# Shaping a nanobody against a luciferase domain-containing protein

The target is a luciferase domain-containing protein from Actinomycetes, and the sequence used may be a single domain of it. The binding site is mostly helical, with adjoining loops, and mixes charged and hydrophobic side chains.

Target sequence: MAAASRAMTQLVSWPDLVVARPSCGTGWALRSVRAEIAHFHSDRSADLHLTAGKIRRFENDLKDLSAIRLVPDSHWVTICLECDADIDLLLTLVSVALHAHQGCPDPGSVPPARCNDQHGGRARDFP

Starting nanobody: DVQLVESGGGLVHPGGSLRLSCAASGRTFDDVGMGWFRQAPGKDREFVAAINRNGHATYYADSVQGRFTISRDNDKNSVYLQMNSLKPEDTAVYYCAARESVRAPTIPENYDYWGRGTQVTVSS

Co-folded model of the target and the binder:
Amino acid sequence: MAAASRAMTQLVSWPDLVVARPSCGTGWALRSVRAEIAHFHSDRSADLHLTAGKIRRFENDLKDLSAIRLVPDSHWVTICLECDADIDLLLTLVSVALHAHQGCPDPGSVPPARCNDQHGGRARDFP
Amino acid sequence: DVQLVESGGGLVHPGGSLRLSCAASGRTFDDVGMGWFRQAPGKDREFVAAINRNGHATYYADSVQGRFTISRDNDKNSVYLQMNSLKPEDTAVYYCAARESVRAPTIPENYDYWGRGTQVTVSS
């Protein structure tokens, strides 16, 4: 079973998460009542909606983790899912994201942050 | 800062059970991941169990999987370790620890705050 599928199997048991269609139109999403938390566009990666504040808070940890790809100016991080340690990291970061969105930024006052998927919805990528 | 106080240790016969508690004070408890580590005399401190901030993900050392259960109660600022089917090899000082880091929960260096420990002795 691919690492993304194993992670999804665990995460769907969390009471704070429901499976949804991602706003980008591609793959699977997990959402809370407040926000989309994760997008799974492939069997080998996920995009996590950590928020800009949590990315700044954990920047030193995140940049040193080989499974994590930081995207400039993004509210999302990308995690590569190849082994069980990557799944453990993903579960940790989903918990951080859930907590971040319970801090209740106004979800209607800013356009939804776009996930890091370059292929979603035929949108052209930024530089 | 977070201050951590363990309790519930003691002497128990092989096959018995104990429940360890760790009371936290200070910073917001739901902003930290929690772990249990143990150290037997003359050995390195080793990972036992961890639980993430919201309580939904848990991690166990292979040697305790299926016998120990970690849980947390964010309303009481407490974390617990239910230890069943105890063996003499489980004899150690058990430490509660808290981490702000998102790094691996099994590595003691990733934990920022530590309790003083509670002794667990499993003896016939």

Residues are numbered sequentially along each chain, not by an antibody scheme. All structures and binding outcomes here are computed, not measured.

At the start, the binder's CDR1 hydrogen-bonds to target His99, CDR2 spans a surface from target Trp14 to Val96, and CDR3 reaches target Asp61 and Asp64. Each design is compared with its parent, the best design so far, and only an improvement is carried forward.

## CDR1 and the base of CDR3

The first design puts glutamate in place of the binder's Gly33 and is far less likely to bind, by the model. Glycine makes no consistent contact, and the variant cannot be placed on the target with confidence. A long, charged side chain may not fit where there was only a hydrogen.

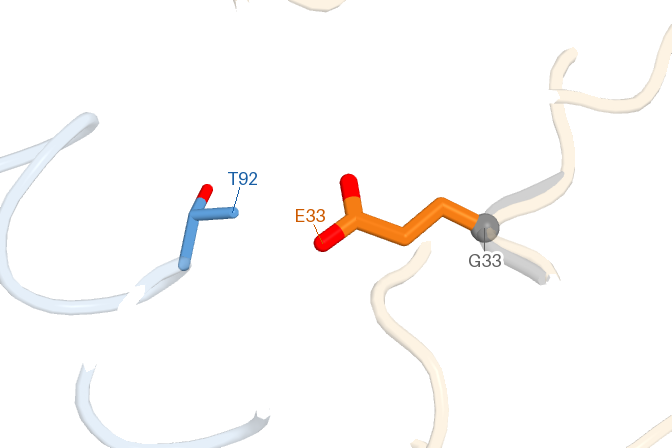
Glutamate in place of Gly33, overlaid on the parent's pose near target Thr92, with the old side chain gray, the new one orange and target residues blue. Each close-up shows one of several predicted models, with close polar atoms joined by dashes; the description keeps to bonds found in a majority of the models.

With tyrosine in place of Arg99 in CDR3, the modelled interaction gets stronger. The arginine only grazes target Thr92, and the tyrosine has no lasting contact. The binder also loses Ser101's hydrogen bond and Val102's packing with target Asp61, so contacts do not explain the gain. This design becomes the parent.

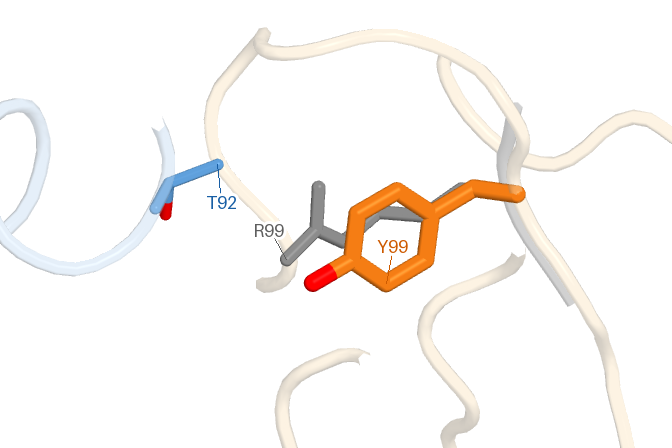
Tyrosine in place of Arg99, near target Thr92.

Leucine in place of the binder's Asp31 weakens the modelled interaction. In this parent, the aspartate forms salt bridges with target Lys54 and Arg57 and rests against target His99. Leucine retains only the histidine contact, which suggests that the lost charge pairing accounts for the decline.

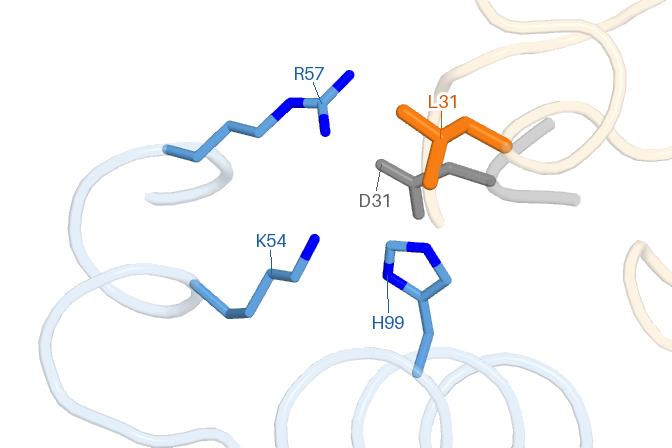
Leucine in place of Asp31, with target Lys54, Arg57 and His99.

## CDR2 and the flanking loops

A design with isoleucine in place of the binder's His56 is much less likely to bind, by the model. The histidine lies against target Trp14 and Pro15, whereas the variant has no reliable pose. A branched side chain may be a poor substitute for a flat ring against these cyclic residues.

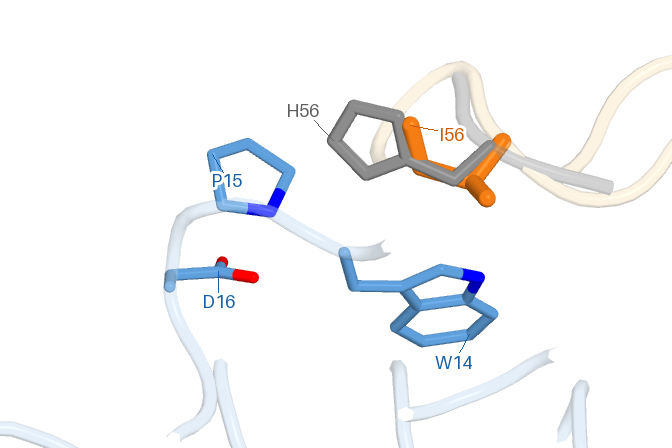
Isoleucine in place of His56, overlaid on the parent's pose beside target Trp14, Pro15 and Asp16.

The next design has asparagine in place of both Asp31 and Tyr59, and aspartate in place of Ser101. Its modelled interaction is far weaker, and no pose is dependable. In the parent, Asp31 pairs with target Lys54 and Arg57, Tyr59 leans on target Asp88, and Ser101 brushes target Phe58 and Asp61. Lost salt bridges, lost packing and a new acid near target Asp61 could each contribute.

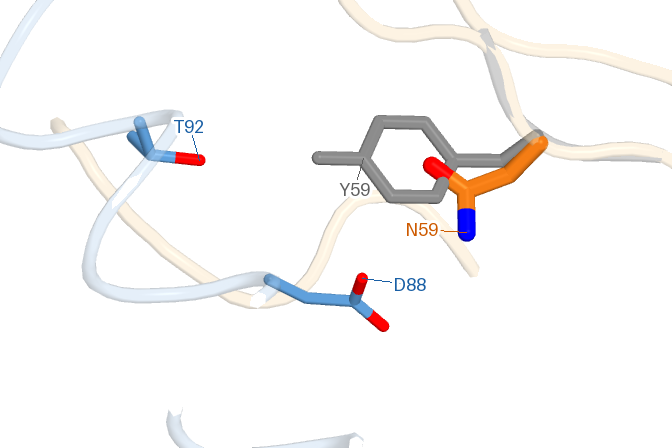
Asparagine in place of Tyr59, overlaid on the parent's pose near target Asp88 and Thr92.

Threonine in place of Asn52, together with tyrosine in place of His56, makes the binder more likely to bind, by the model. Position 52 remains in light contact around target Leu91 and Ser95. The tyrosine preserves the packing on target Trp14 and Pro15 and also reaches target Asp16, with packing and a hydrogen bond, while binder Val102 loses touch with target Thr92. The longer ring may help, but neither substitution is tested alone. Both pass into the new parent.

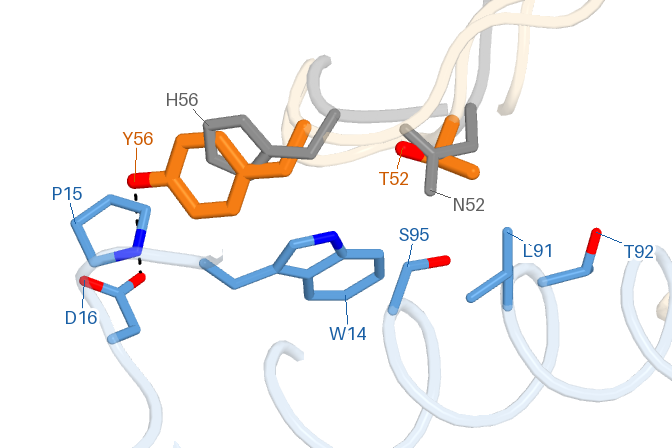
Threonine in place of Asn52 and tyrosine in place of His56, with target Trp14, Pro15, Asp16, Leu91, Thr92 and Ser95.

With serine in place of Phe29, tryptophan in place of Arg53 and histidine back in place of Tyr56, the modelled interaction gets much stronger. The arginine rests on target Val96. The tryptophan instead spreads across target Leu98, His99 and Gln102, and a backbone hydrogen bond links it to target Ser95. Such a broad ring plausibly suits this partly hydrophobic, partly polar surface.

Neither residue at binder position 29 holds a contact, and His56 gives up the interactions with target Asp16. Elsewhere, binder Asp31 gains a backbone hydrogen bond with target His99, and Val32 settles against target Phe58 and Val96. The gain belongs to the substitutions as a group, and this design becomes the parent.

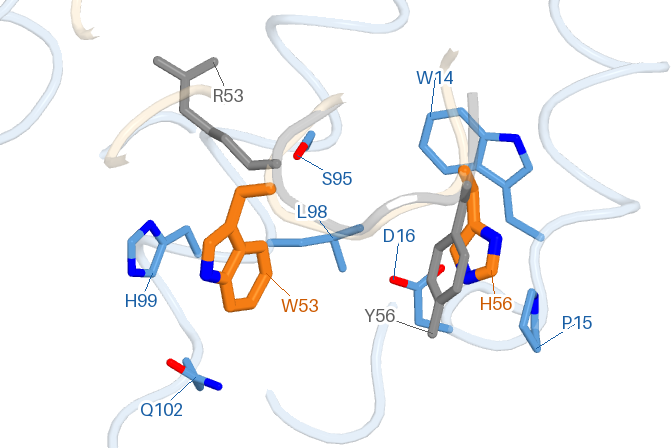
Tryptophan in place of Arg53 and histidine in place of Tyr56, with target Trp14, Pro15, Asp16, Ser95, Leu98, His99 and Gln102.

## CDR3 and the central helical face

A design with threonine in place of Asp31, isoleucine in place of Tyr99 and tyrosine in place of Pro105 is about as likely to bind as its parent, by the model. Binder Tyr105 adds packing and a hydrogen bond with target Asp88, and Asp30 gains a backbone hydrogen bond with target Arg57. However, position 31 lets go of target His99, and Trp53 loses its hold on target Ser95, Leu98 and His99. Binder position 99 still has no regular partner. Gains and losses may cancel, and the parent stays.

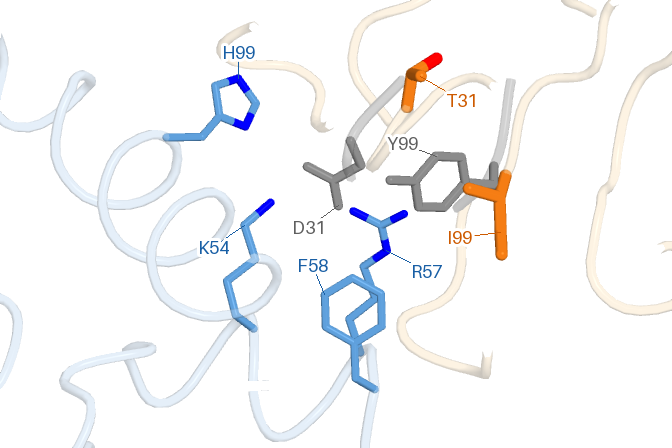
Threonine in place of Asp31 and isoleucine in place of Tyr99, with target Lys54, Arg57, Phe58 and His99.

Tyrosine in place of the binder's Arg103 makes the modelled interaction far weaker. Arginine lies against target Asp61 and Asp64 and forms salt bridges with both, while the variant finds no convincing pose. A neutral ring cannot balance these acids, which is the probable cause.

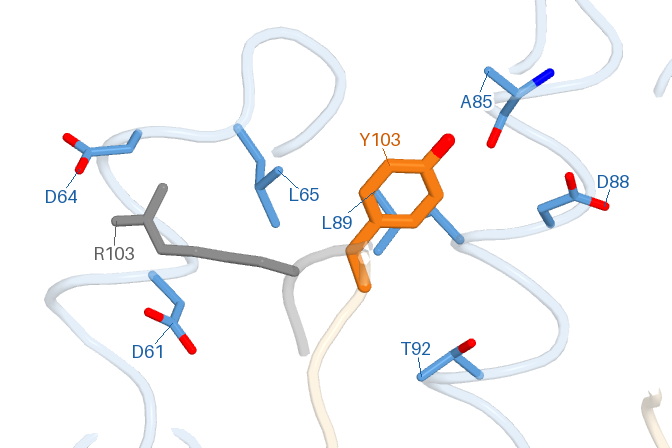
Tyrosine in place of Arg103, overlaid on the parent's pose among target Asp61, Asp64, Leu65, Ala85, Asp88, Leu89 and Thr92.

With threonine in place of Trp53, the binder is less likely to bind, by the model. The small side chain keeps none of the packing on target Leu98, His99 and Gln102, and the backbone bond to target Ser95 disappears. Binder Asp31 and Asn54 lose hydrogen bonds too. This single substitution supports a role for the large ring, both in covering the helix and perhaps in steadying its neighbors.

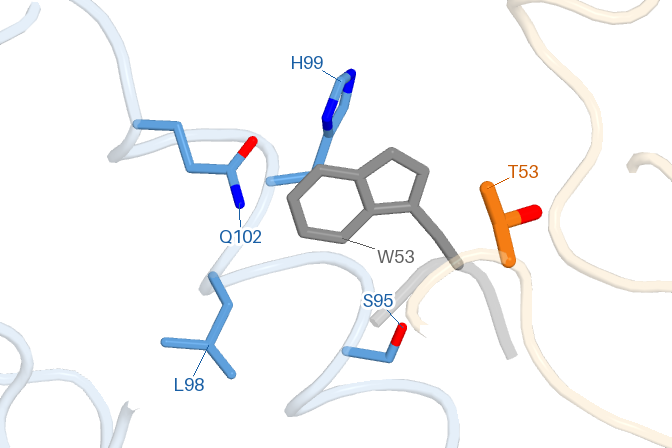
Threonine in place of Trp53, with target Ser95, Leu98, His99 and Gln102.

The modelled interaction gets weaker with tyrosine in place of Asp30 and serine in place of Thr52. The aspartate only skims target His99, and the tyrosine finds no partner. Serine is looser against target Ser95 than threonine, and binder Asp31 loses its backbone bond with target His99. Either substitution could be responsible.

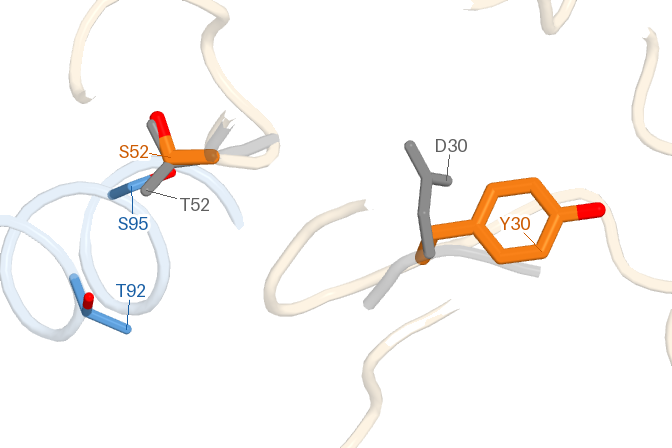
Tyrosine in place of Asp30 and serine in place of Thr52, with target Thr92 and Ser95.

Serine in place of Ala104 in CDR3 gives a design that is more likely to bind, by the model. Neither side chain makes a persistent contact, although binder Trp53 gains a hydrogen bond to target His99. Any benefit is presumably indirect, perhaps through loop shape. Ser104 is carried into the new parent.

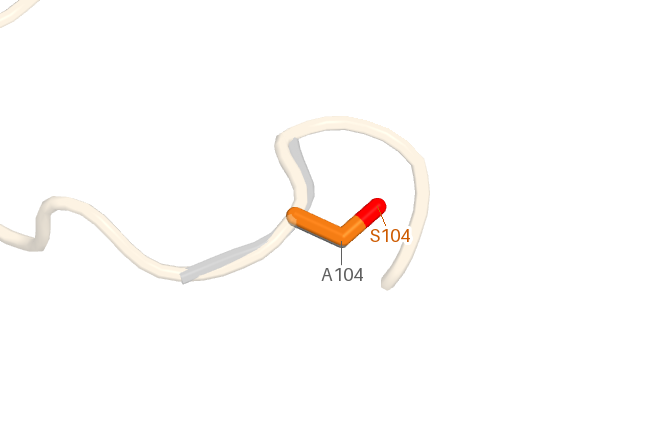
Serine in place of Ala104, with no target residue close enough to be drawn.

## The charged patches and CDR1

Arginine in place of Ser29, glutamate in place of Asp30 and isoleucine in place of Arg103 together weaken the modelled interaction greatly. In this parent, Ser29 has a backbone hydrogen bond with target Lys54, and Asp30 forms salt bridges with target Lys54 and Arg57. The new Arg29 brings positive charge close to target Arg57, and Glu30 rests on target His99, leaving those salt bridges to binder Asp31. Ile103 touches target Asp61 but cannot pair with either aspartate. Charge matching seems poorer at both patches, though the share of each substitution is unknown.

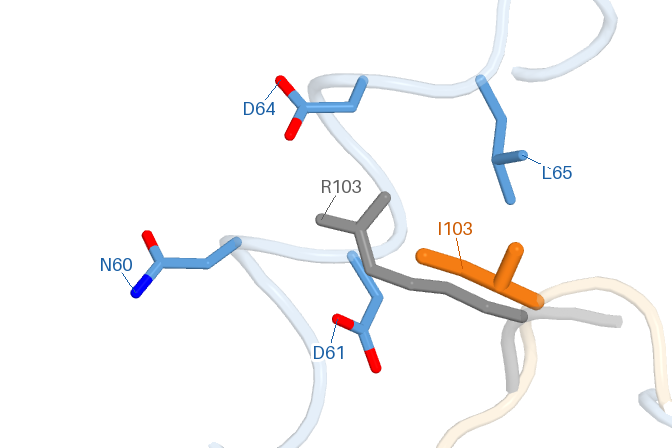
Isoleucine in place of Arg103, with target Asn60, Asp61, Asp64 and Leu65.

Tyrosine in place of Arg103, now on the Ser104 parent, again leaves the binder far less likely to bind, by the model. This time the ring lies against target Asp61, Asp64 and Leu65 and hydrogen-bonds to Asp64. The arginine's salt bridges are gone, as are several CDR1 contacts. Packing and a neutral hydrogen bond apparently cannot replace the positive charge.

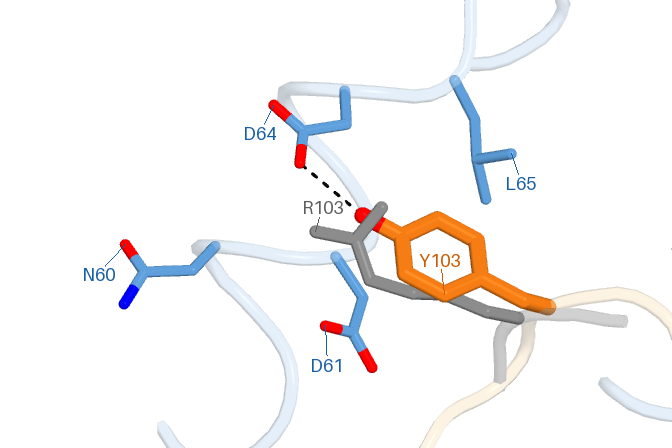
Tyrosine in place of Arg103, with target Asn60, Asp61, Asp64 and Leu65.

With leucine in place of the binder's Ser29, the modelled interaction is much weaker. The backbone bond with target Lys54 vanishes, and leucine makes no stable contact. Binder Asp30 releases target Arg57, which pairs with Asp31 instead, while Trp53 picks up target Lys54. Since the bond lost at position 29 involves the backbone, serine may matter mainly for the shape it allows CDR1 to take.

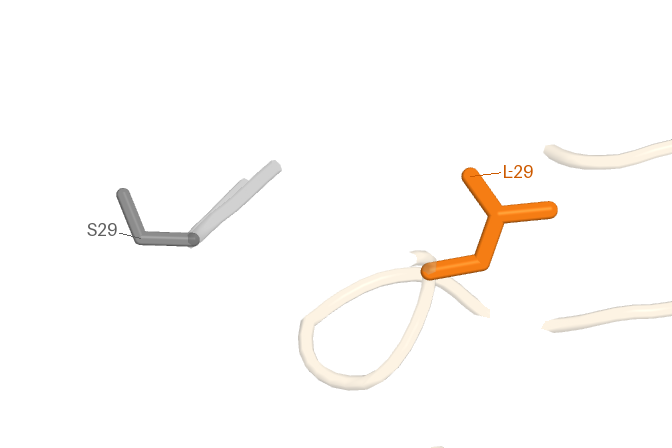
Leucine in place of Ser29, with the parent overlaid on the new pose and no target residue close enough to be drawn.

## CDR2 against the target's loop and helix

Methionine in place of the binder's His56 is less likely to bind, by the model. It still lies against target Trp14 and Pro15, but binder Ser29, Asp31 and Trp53 lose backbone hydrogen bonds with the target. Taken with the isoleucine and tyrosine designs, this suggests that a flat ring seats the binder better than an aliphatic chain does.

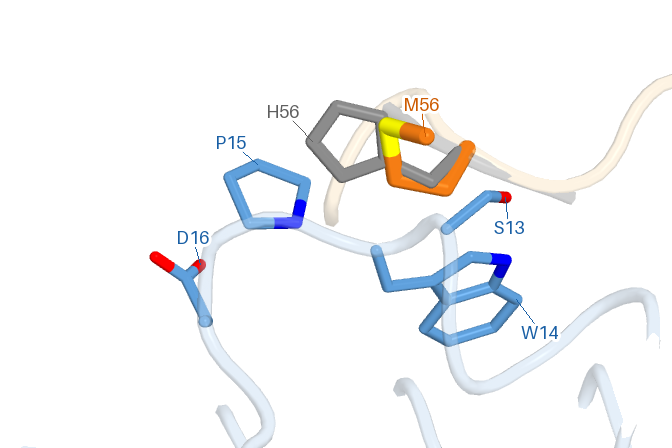
Methionine in place of His56, with target Ser13, Trp14, Pro15 and Asp16.

Serine in place of Thr52, this time alone, makes the modelled interaction weaker. Packing on target Ser95 dwindles to a light touch, and binder Ser29 and Asp30 lose their contacts with target Lys54 and Arg57, respectively. Threonine's extra methyl group probably fills a small space against the helix.

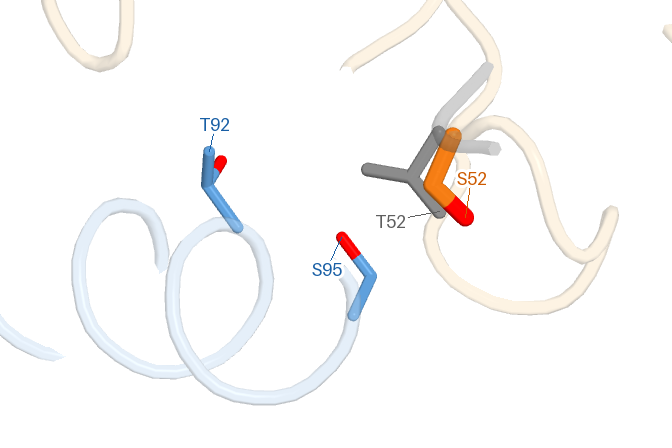
Serine in place of Thr52, with target Thr92 and Ser95.

## What the target asks of a binder

The best design overall is the Ser104 parent, which differs from the start by Ser29, Thr52, Trp53, Tyr99 and Ser104. It is far more likely to bind than the starting nanobody, by the model, and its interface is predicted with confidence.

Final nanobody: DVQLVESGGGLVHPGGSLRLSCAASGRTSDDVGMGWFRQAPGKDREFVAAITWNGHATYYADSVQGRFTISRDNDKNSVYLQMNSLKPEDTAVYYCAAYESVRSPTIPENYDYWGRGTQVTVSS

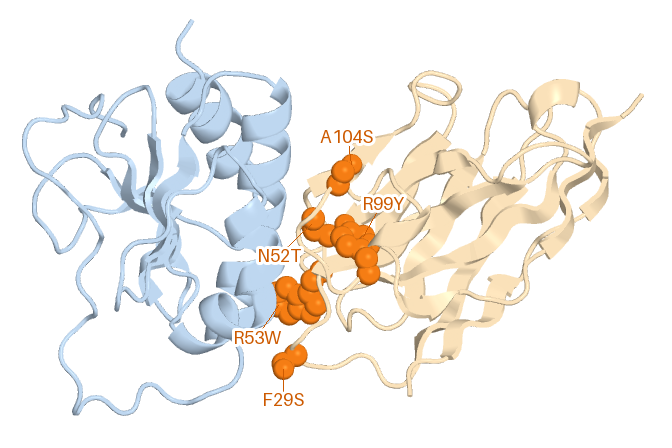
The final complex, with the target pale blue, the binder pale orange and the side chains that differ from the start as orange spheres.

The predictions favor opposite charges at two patches. Binder Arg103 meets target Asp61 and Asp64, while Asp30 meets target Lys54 and Arg57, with Glu100 also pairing with Arg57. Binder Asp31 contributes a salt bridge or a backbone bond, depending on the parent.

In CDR2, they favor threonine at 52 against target Ser95, a broad tryptophan at 53 over target Leu98, His99 and Gln102, and a flat ring at 56 against target Trp14 and Pro15. Binder Val32 and Val102 supply hydrophobic packing around target Phe58, and Asn54, Ala57, Tyr59 and Ser101 add further contacts, though none of these is tested alone. Ser29, Tyr99 and Ser104 appear to help indirectly.

The predictions argue against a neutral residue at binder position 103, serine at 52, threonine at 53, aliphatic chains at 56, leucine at 29 or 31, and glutamate in place of Gly33.